# Fitting a helical minibinder to a DUF3850 surface

A surface that mixes exposed nonpolar side chains, positive charges and open backbone groups poses a chemical problem: a binder must cover the greasy parts while leaving the polar groups with partners. The target here, a DUF3850 domain-containing protein from Hyphomicrobiales, presented such a surface to a 64-residue minibinder with three helices.

Target sequence: MERLTSANSQKSSAHSRGEEPRQPLVHRVKSWPHLFEATLSGAKTHDMRRATDRDYQVGDILCLEEFEPGSGAYTGRELKLRITYVTSAEFPCALSGEGLSEGYCILSIKPVASDN

Starting binder sequence: GSFLEEEEDFRDLEQYMMQELFDARMAGISDDVTLAEGRRFLSKNPKYKRLFERFLREWRRRNQ

Co-folded model of the target and the binder:
């Protein structure tokens, strides 16, 4: 098992004291069908998430679980993606100039190699 | 269906709609169009219809 190299650029430790280095996590989240399909096809390489109670870091795995809101059920499909970059709410939204909504982040993602 | 379960469902809907609005804005689509599509889609499930209307009230307060 390979330990992922720490990505210093995404550590927000200004408020942290005594924190220990952590192992990469797997984050399981709902993904509704048309966004799931866009990610599966490779057309969508980012995922916008609320991060208030989650600590997304570069190197973590984002596992999208496809959820159909009409039926209220998971479809059974999932995708595993590696987080390659985290953009915080302090970066402006390209369309509004007001920035990301508070507590949201944008995760840059790529498919996980299946043999690794 | 408890209060906590309904709040979790609301947060899921809120997160979904925020991502849809973000992506649509990047494509030059107005918020009004995106919100109308969301309402149409989500109104097929009575729970999500109720939660969408709550989302819309809160969204309007924050963005007006």
């Amino acid at each position: 098992m390979e330990r992922l190299t720490s990505a210093n650029s995404q550590k927000s430790s200004a408020h942290s004291r005594g924190e220990e280095p952590r192992q990469p996590l797997v984050h399981r989240v709902k993904s509704w069908p048309h966004l799931f399909e866009a990610t599966l096809s490779g057309a969508k390489t980012h995922d916008m998430r609320r991060a208030t109670d989650r600590d997304y870091q570069v190197g973590d795995i984002l596992c999208l679980e496809e959820f159909e809101p009409g039926s209220g059920a998971y479809t059974g499909r999932e995708l595993k993606l590696r987080i390659t970059y985290v953009t915080s709410a302090e970066f402006p939204c390209a369309l509004s100039g007001e920035g990301l909504s508070e507590g949201y982040c944008i995760l840059s993602i790529k498919p996980v190699a299946s043999d690794n | 269906g408890s209060f906590l379960e309904e709040e979790e469902d609301f947060r899921d809907l809120e997160q979904y709609m925020m991502q849809e609005l973000f992506d649509a804005r990047m494509a030059g689509i107005s918020d009004d169009v995106t919100l109308a599509e969301g309402r149409r889609f989500l109104s097929k499930n009575p729970k999500y219809k109720r939660l969408f209307e709550r989302f819309l009230r809160e969204w309007r307060r924050r963005n007006q």

All structures and binding outcomes described here were computed by a predictive model, not measured.

At the start, binder helix 1 ran past target Lys30, Trp32, Leu35, Lys44, Met48 and Arg50, while helices 2 and 3 met target Trp32 and Pro69. Each mutant of the binder was built from and compared with the working design, meaning the best sequence so far.

## p.Arg25Trp

Binder Arg25, in helix 1, had no consistent contact with the target. Tryptophan there was strongly disfavored by the calculation, and the starting design was kept. The mutant could not be placed reliably on the target, so contacts offered no explanation.

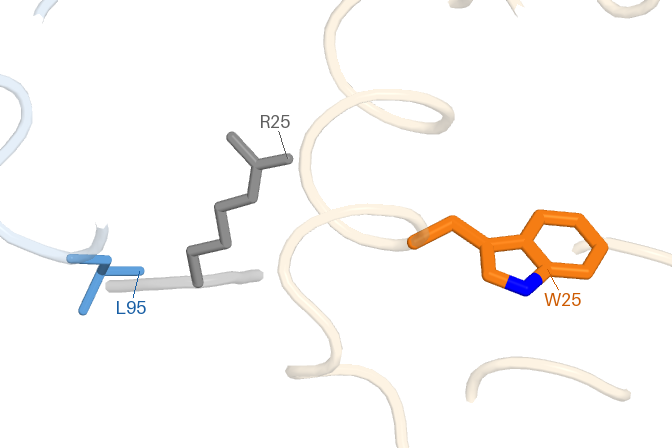
Binder p.Arg25Trp near target Leu95, with the mutant overlaid on the earlier pose, the old side chain gray, the new one orange and the target blue. Dashes in these pictures mark polar contacts in a single prediction; the text goes by what most predictions agree on, which may be fewer bonds.

## p.Tyr16Gln

In helix 1, binder Tyr16 rested against target Trp32 and Leu35. Replacing it with glutamine was predicted to be highly advantageous, and this mutant became the working design.

Gln16 still touched target Trp32 and now hydrogen-bonded to the backbone of target Lys30 and Trp32. The binder shifted, bringing its Gln15 against target Arg50 and its Met17 against Trp32, while its Tyr48 left that tryptophan. A glutamine amide can both donate and accept hydrogen bonds, and it probably suited this exposed backbone better than a bulky ring did.

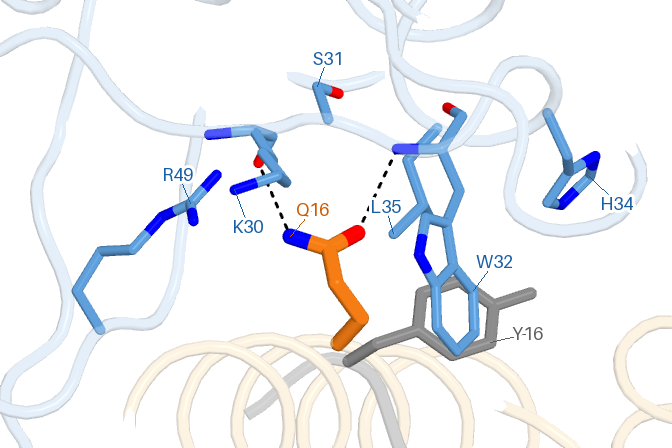
Binder p.Tyr16Gln among target Lys30, Ser31, Trp32 and Leu35.

## p.Leu13Tyr + p.Arg62Tyr

Binder Leu13, in helix 1, touched target Trp32, whereas Arg62, in helix 3, had no regular partner. Changing both to tyrosine was predicted to be very damaging, and the pair was dropped. Tyr13 still met Trp32 and Tyr62 stayed unengaged, but binder Leu42 lost Trp32 and binder Asn45 lost its hydrogen bond to the target Pro69 backbone. Crowding around the tryptophan was plausible, although neither mutation was tested alone.

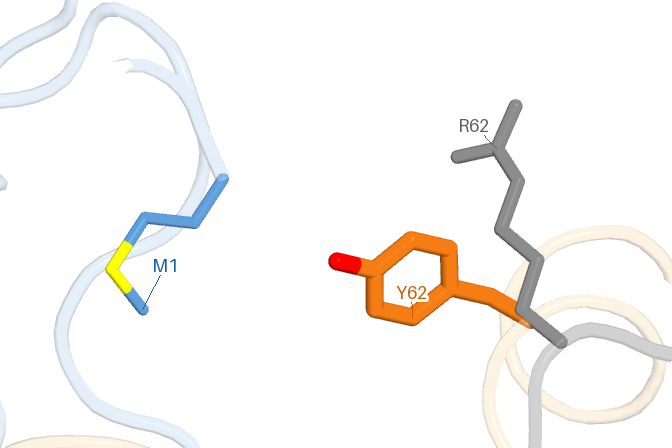
Binder p.Arg62Tyr and target Met1, with the old binder overlaid on the new pose.

## p.Leu13Ile + p.Phe22Trp

This mutant altered binder Leu13, beside target Trp32, and Phe22, which lay farther along helix 1 against target His46, Met48 and Ile106. The calculation disfavored it heavily. No dependable bound arrangement emerged. Isoleucine's lower helix propensity or tryptophan's bulk could have been responsible.

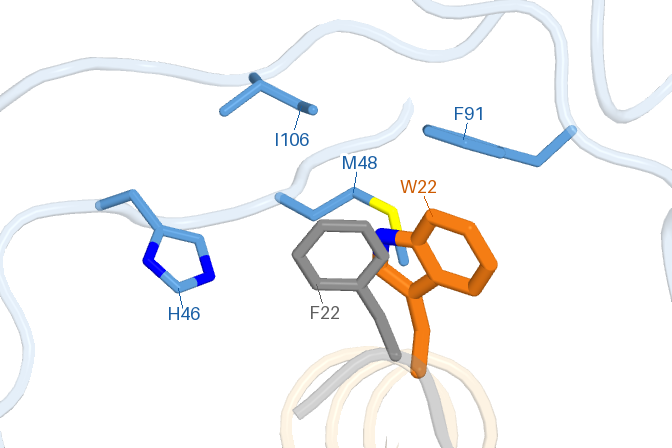
Binder p.Phe22Trp with target His46, Met48, Phe91 and Ile106.

## p.Arg25Glu

Binder Arg25 still lacked a lasting target contact when its charge was reversed. Glutamate was predicted to be damaging, so arginine stayed. Glu25 found no stable partner either, leaving the result unexplained by direct contacts.

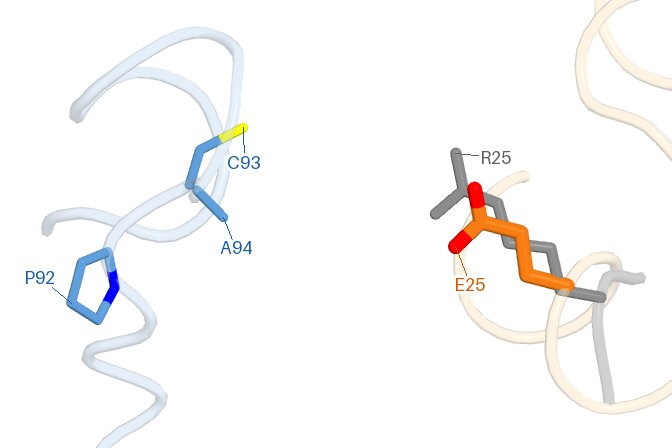
Binder p.Arg25Glu near target Pro92, Cys93 and Ala94.

## p.Leu13Met + p.Phe22Ile

Methionine replaced binder Leu13 at target Trp32, and isoleucine replaced binder Phe22 at target His46, Met48 and Ile106. The combination was strongly disfavored by the calculation. Its position on the target was uncertain, so neither mutation could be singled out, but keeping both sites hydrophobic was evidently insufficient.

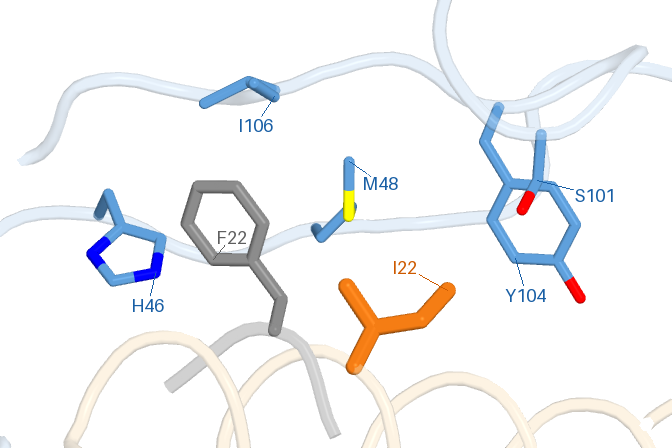
Binder p.Phe22Ile with target His46, Met48, Tyr104 and Ile106.

## p.Tyr48Leu

From helix 3, binder Tyr48 leaned on target Phe67 and Pro69. Leucine was predicted to be severely damaging and was not retained. Leu48 reached only Pro69, and binder Asn45 lost its hydrogen bond to that proline's backbone. The longer, flat ring probably spanned this patch and helped position the neighboring binder loop.

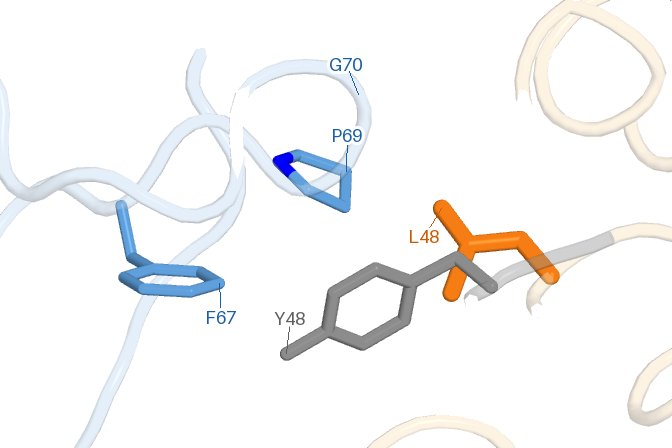
Binder p.Tyr48Leu facing target Phe67, Pro69 and Gly70.

## p.Glu14Tyr

Binder Glu14, in helix 1, only grazed target Arg50 and Tyr104. The calculation disfavored tyrosine in its place. Tyr14 brushed Tyr104 without gaining substantial packing, so the mutation may have given up an attraction to the positive Arg50 for little return.

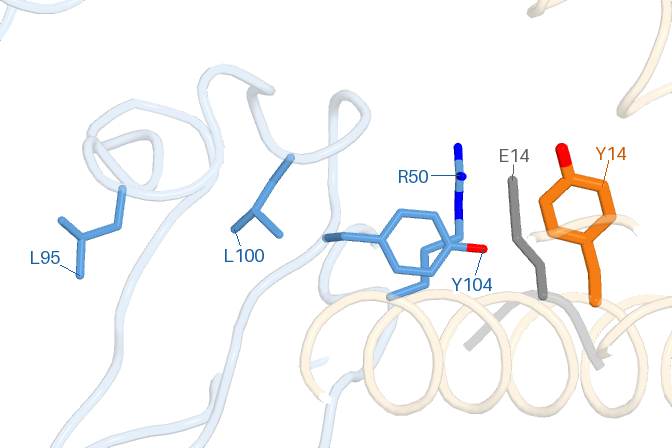
Binder p.Glu14Tyr near target Arg50, Leu95, Leu100 and Tyr104.

## p.Phe22Ile

Binder Phe22, whose ring covered target His46, Met48 and Ile106, was now changed to isoleucine alone. This was predicted to be highly damaging. Ile22 retained only Met48, and a new hydrogen bond from binder Glu14 to target Tyr104 did not compensate. Reduced coverage may have mattered in this working design, as may the poor fit of a beta-branched side chain in a helix.

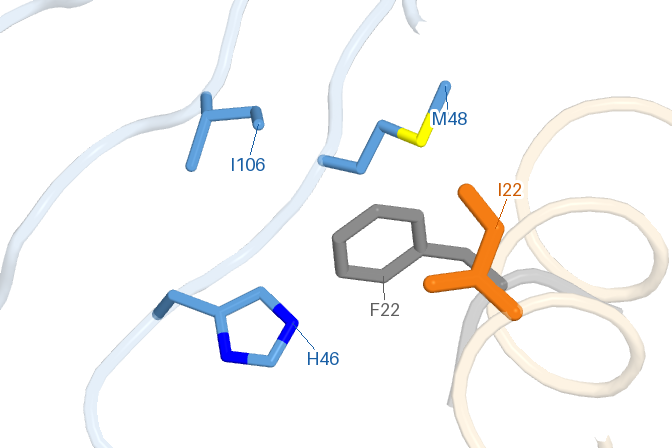
Binder p.Phe22Ile beside target His46, Met48 and Ile106.

## p.Arg11Val + p.Leu13Glu

In helix 1, binder Arg11 lay against the similarly charged target Arg50, and binder Leu13 against target Trp32. The valine and glutamate pair was sharply disfavored by the calculation. No trustworthy complex resulted. A charge beside the tryptophan might have outweighed any relief of repulsion, though valine could also have weakened the helix.

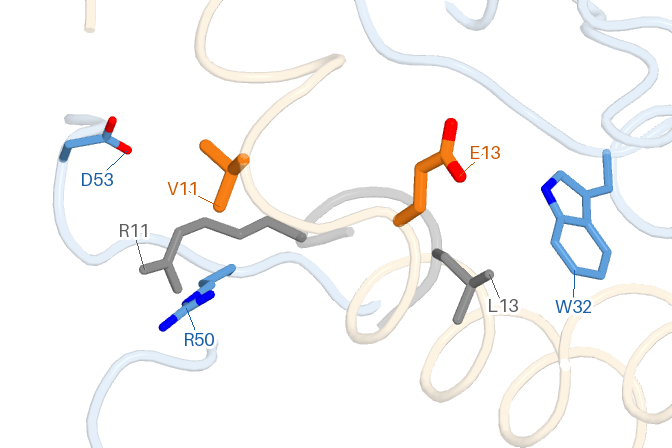
Binder p.Arg11Val + p.Leu13Glu with target Trp32, Arg50 and Asp53.

## p.Glu14Lys

Lysine reversed the charge of binder Glu14, at the fringe of target Arg50 and Tyr104. The mutation was predicted to be damaging, and glutamate remained. Lys14 put a positive charge near Arg50. Together with the tyrosine result, this suggested that an acidic side chain suited the position.

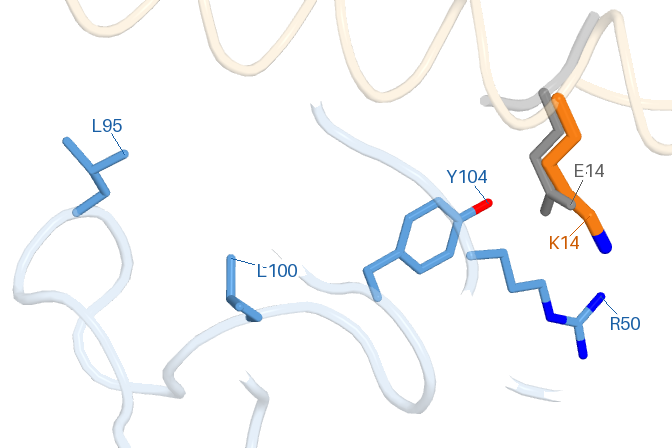
Binder p.Glu14Lys near target Arg50, Leu95, Leu100 and Tyr104.

## p.Gln19Asn + p.Glu20Thr

Binder Gln19, in helix 1, contacted target Leu35, Lys44, Asp47 and Met48, hydrogen-bonding to Lys44 and the Met48 backbone. Its neighbor Glu20 lay against target Trp32 and Leu35. Shortening both was favored by the calculation, and the pair joined p.Tyr16Gln in the working design.

Asn19 preserved those hydrogen bonds while giving up Asp47, and Thr20 touched and hydrogen-bonded to target His34. Elsewhere, binder Glu14 gained packing and a hydrogen bond with target Tyr104, and binder Gln16 reached Leu35. The shorter side chains may have let the helix settle more snugly, but the benefit could not be assigned to either alone.

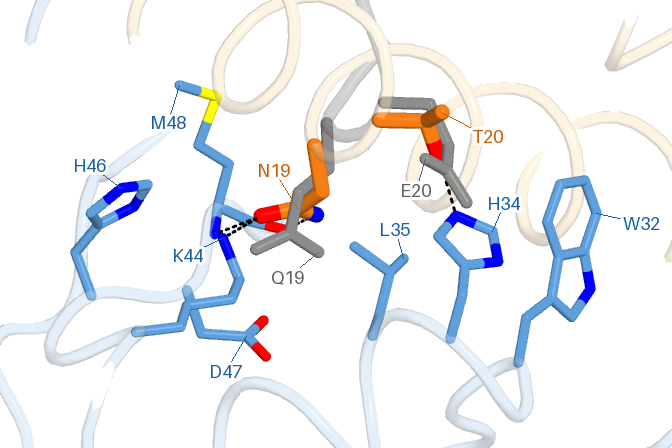
Binder p.Gln19Asn + p.Glu20Thr among target His34, Leu35, Lys44 and Met48.

## p.Leu13Phe + p.Tyr48Leu

Binder Leu13, at target Trp32, acquired a ring, while binder Tyr48, at target Phe67 and Pro69, lost one. The exchange was predicted to be very damaging. Phe13 kept Trp32, but Leu48 again missed Phe67. Binder Phe41 left Trp32 and Pro69, and binder Asn19 lost packing against target Lys44, although binder Asn45 gained a hydrogen bond to the target Gly70 backbone. Given its earlier result, Leu48 probably contributed to the penalty.

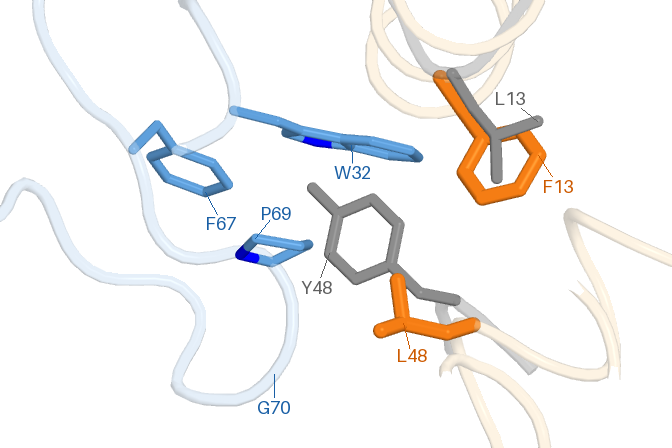
Binder p.Leu13Phe + p.Tyr48Leu with target Trp32, Phe67, Pro69 and Gly70.

## p.Leu13Phe + p.Gln15Ile

Binder Gln15, in helix 1, lay along target Arg49, Arg50 and Tyr104 and hydrogen-bonded to the Arg50 backbone, while binder Leu13 touched target Trp32. The calculation strongly disfavored their joint replacement. Phe13 stayed on Trp32, and Ile15 met target Met48, Arg49 and Tyr104 without the hydrogen bond. The salt bridge from binder Asp12 to target Lys30 vanished, as did some packing by binder Glu14 and Gln16. Losing the amide was a likely cost, though Phe13 may have shared the blame.

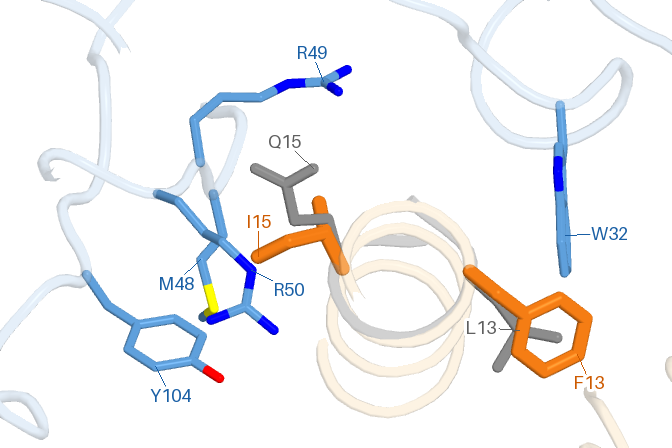
Binder p.Leu13Phe + p.Gln15Ile with target Trp32, Met48, Arg49, Arg50 and Tyr104.

## p.Leu42Phe

In helix 2, binder Leu42 nestled against target Trp32 and Pro69. Phenylalanine was predicted to be severely damaging, so leucine was kept. Phe42 held the same partners, but the adjacent binder Phe41 lost Trp32, suggesting that the larger ring displaced its neighbor.

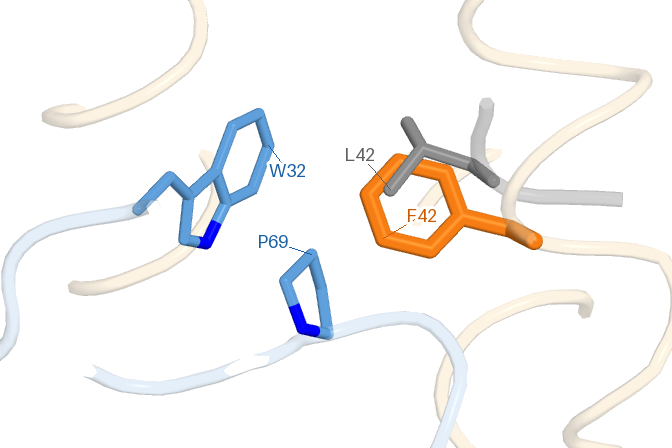
Binder p.Leu42Phe beside target Trp32 and Pro69.

## p.Arg11Ala + p.Phe22Asn

Binder Arg11 sat near the positive target Arg50, and binder Phe22 by now touched only target Met48. Alanine and asparagine together were predicted to be tolerated, with essentially no change, and were not carried forward. Ala11 skimmed Arg50, and Asn22 still met Met48. Either the ring mattered less in this working design, or relief of charge repulsion offset its loss.

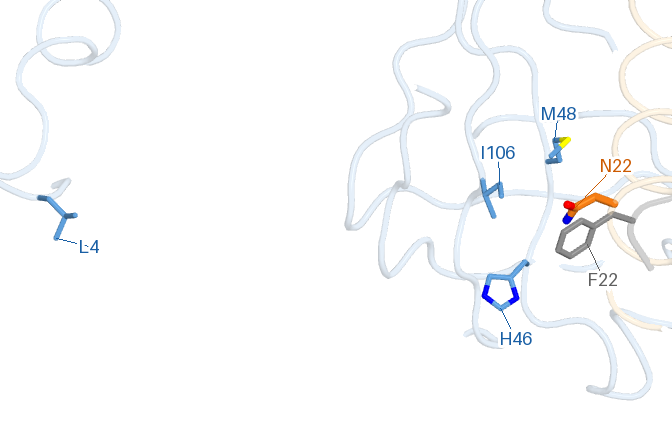
Binder p.Phe22Asn with target Leu4, His46, Met48 and Ile106.

## p.Leu13Phe + p.Tyr48Trp

This mutant enlarged both binder Leu13, next to target Trp32, and binder Tyr48, next to target Phe67 and Pro69. It was heavily disfavored by the calculation. Both new rings kept those partners, and Trp48 added a hydrogen bond to the Pro69 backbone. However, binder Phe41 and Leu42 came off Trp32, and binder Asn19 lost packing against target Lys44. Extra bulk at either site may have pushed other contacts apart.

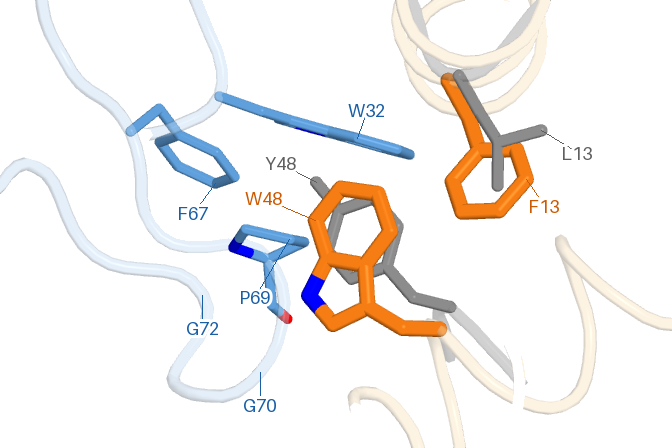
Binder p.Leu13Phe + p.Tyr48Trp with target Trp32, Phe67, Pro69 and Gly70.

## p.Phe41Tyr + p.Asn63Tyr

Binder Phe41, in helix 2, bridged target Trp32 and Pro69, while Asn63, in the binder's tail, lightly brushed target Leu95 and Ser96. Tyrosine at both sites was predicted to be damaging, and the working design stood. Tyr41 kept its partners and added contact and a hydrogen bond with target Glu68, whereas Tyr63 had no persistent partner. These contacts did not explain the decline.

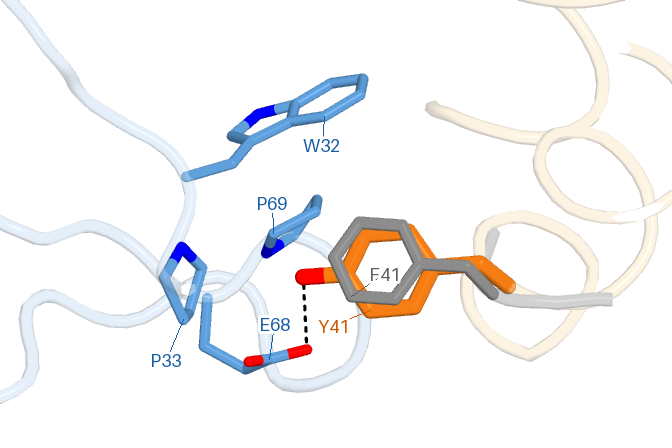
Binder p.Phe41Tyr with target Trp32, Pro33, Glu68 and Pro69.

## p.Tyr16Gln + p.Gln19Asn + p.Glu20Thr

The best design overall carried these three mutations. The calculation favored it strongly over the start, and its interface was predicted with confidence.

Final binder sequence: GSFLEEEEDFRDLEQQMMNTLFDARMAGISDDVTLAEGRRFLSKNPKYKRLFERFLREWRRRNQ

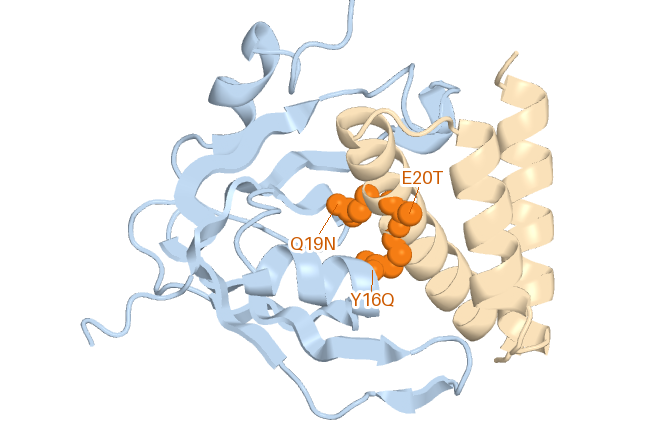
The whole final complex, with the target pale blue, the binder pale orange and the side chains from p.Tyr16Gln + p.Gln19Asn + p.Glu20Thr as orange spheres.

## What the predictions favored at this target

The predictions favored a first helix that offered amides to the target's backbone: binder Gln15 to Arg50, Gln16 to Lys30 and Trp32, and Asn19 to Met48. Gln16 had the clearest support, while Asn19 was favored together with Thr20, whose small polar side chain met target His34. Acidic binder residues flanked this core, with Asp12, Glu14 and Asp23 forming salt bridges to target Lys30, Arg50 and Lys44, respectively.

Around target Trp32, Phe67 and Pro69, the preferred binder kept leucines at 13 and 42, phenylalanine at 41 and tyrosine at 48. Every mutant involving Leu13 was strongly disfavored, although that position was never changed alone. Binder Arg25 also fared better than either replacement, and in the final model it hydrogen-bonded to the target Ala94 backbone.

The calculations argued against extra bulk at binder position 42, leucine at 48, isoleucine at 22 and loss of the acid at 14. An added hydrogen bond did not by itself ensure better predicted binding. The favored design combined compact polar side chains along the target's backbone with undisturbed nonpolar packing around its tryptophan and proline.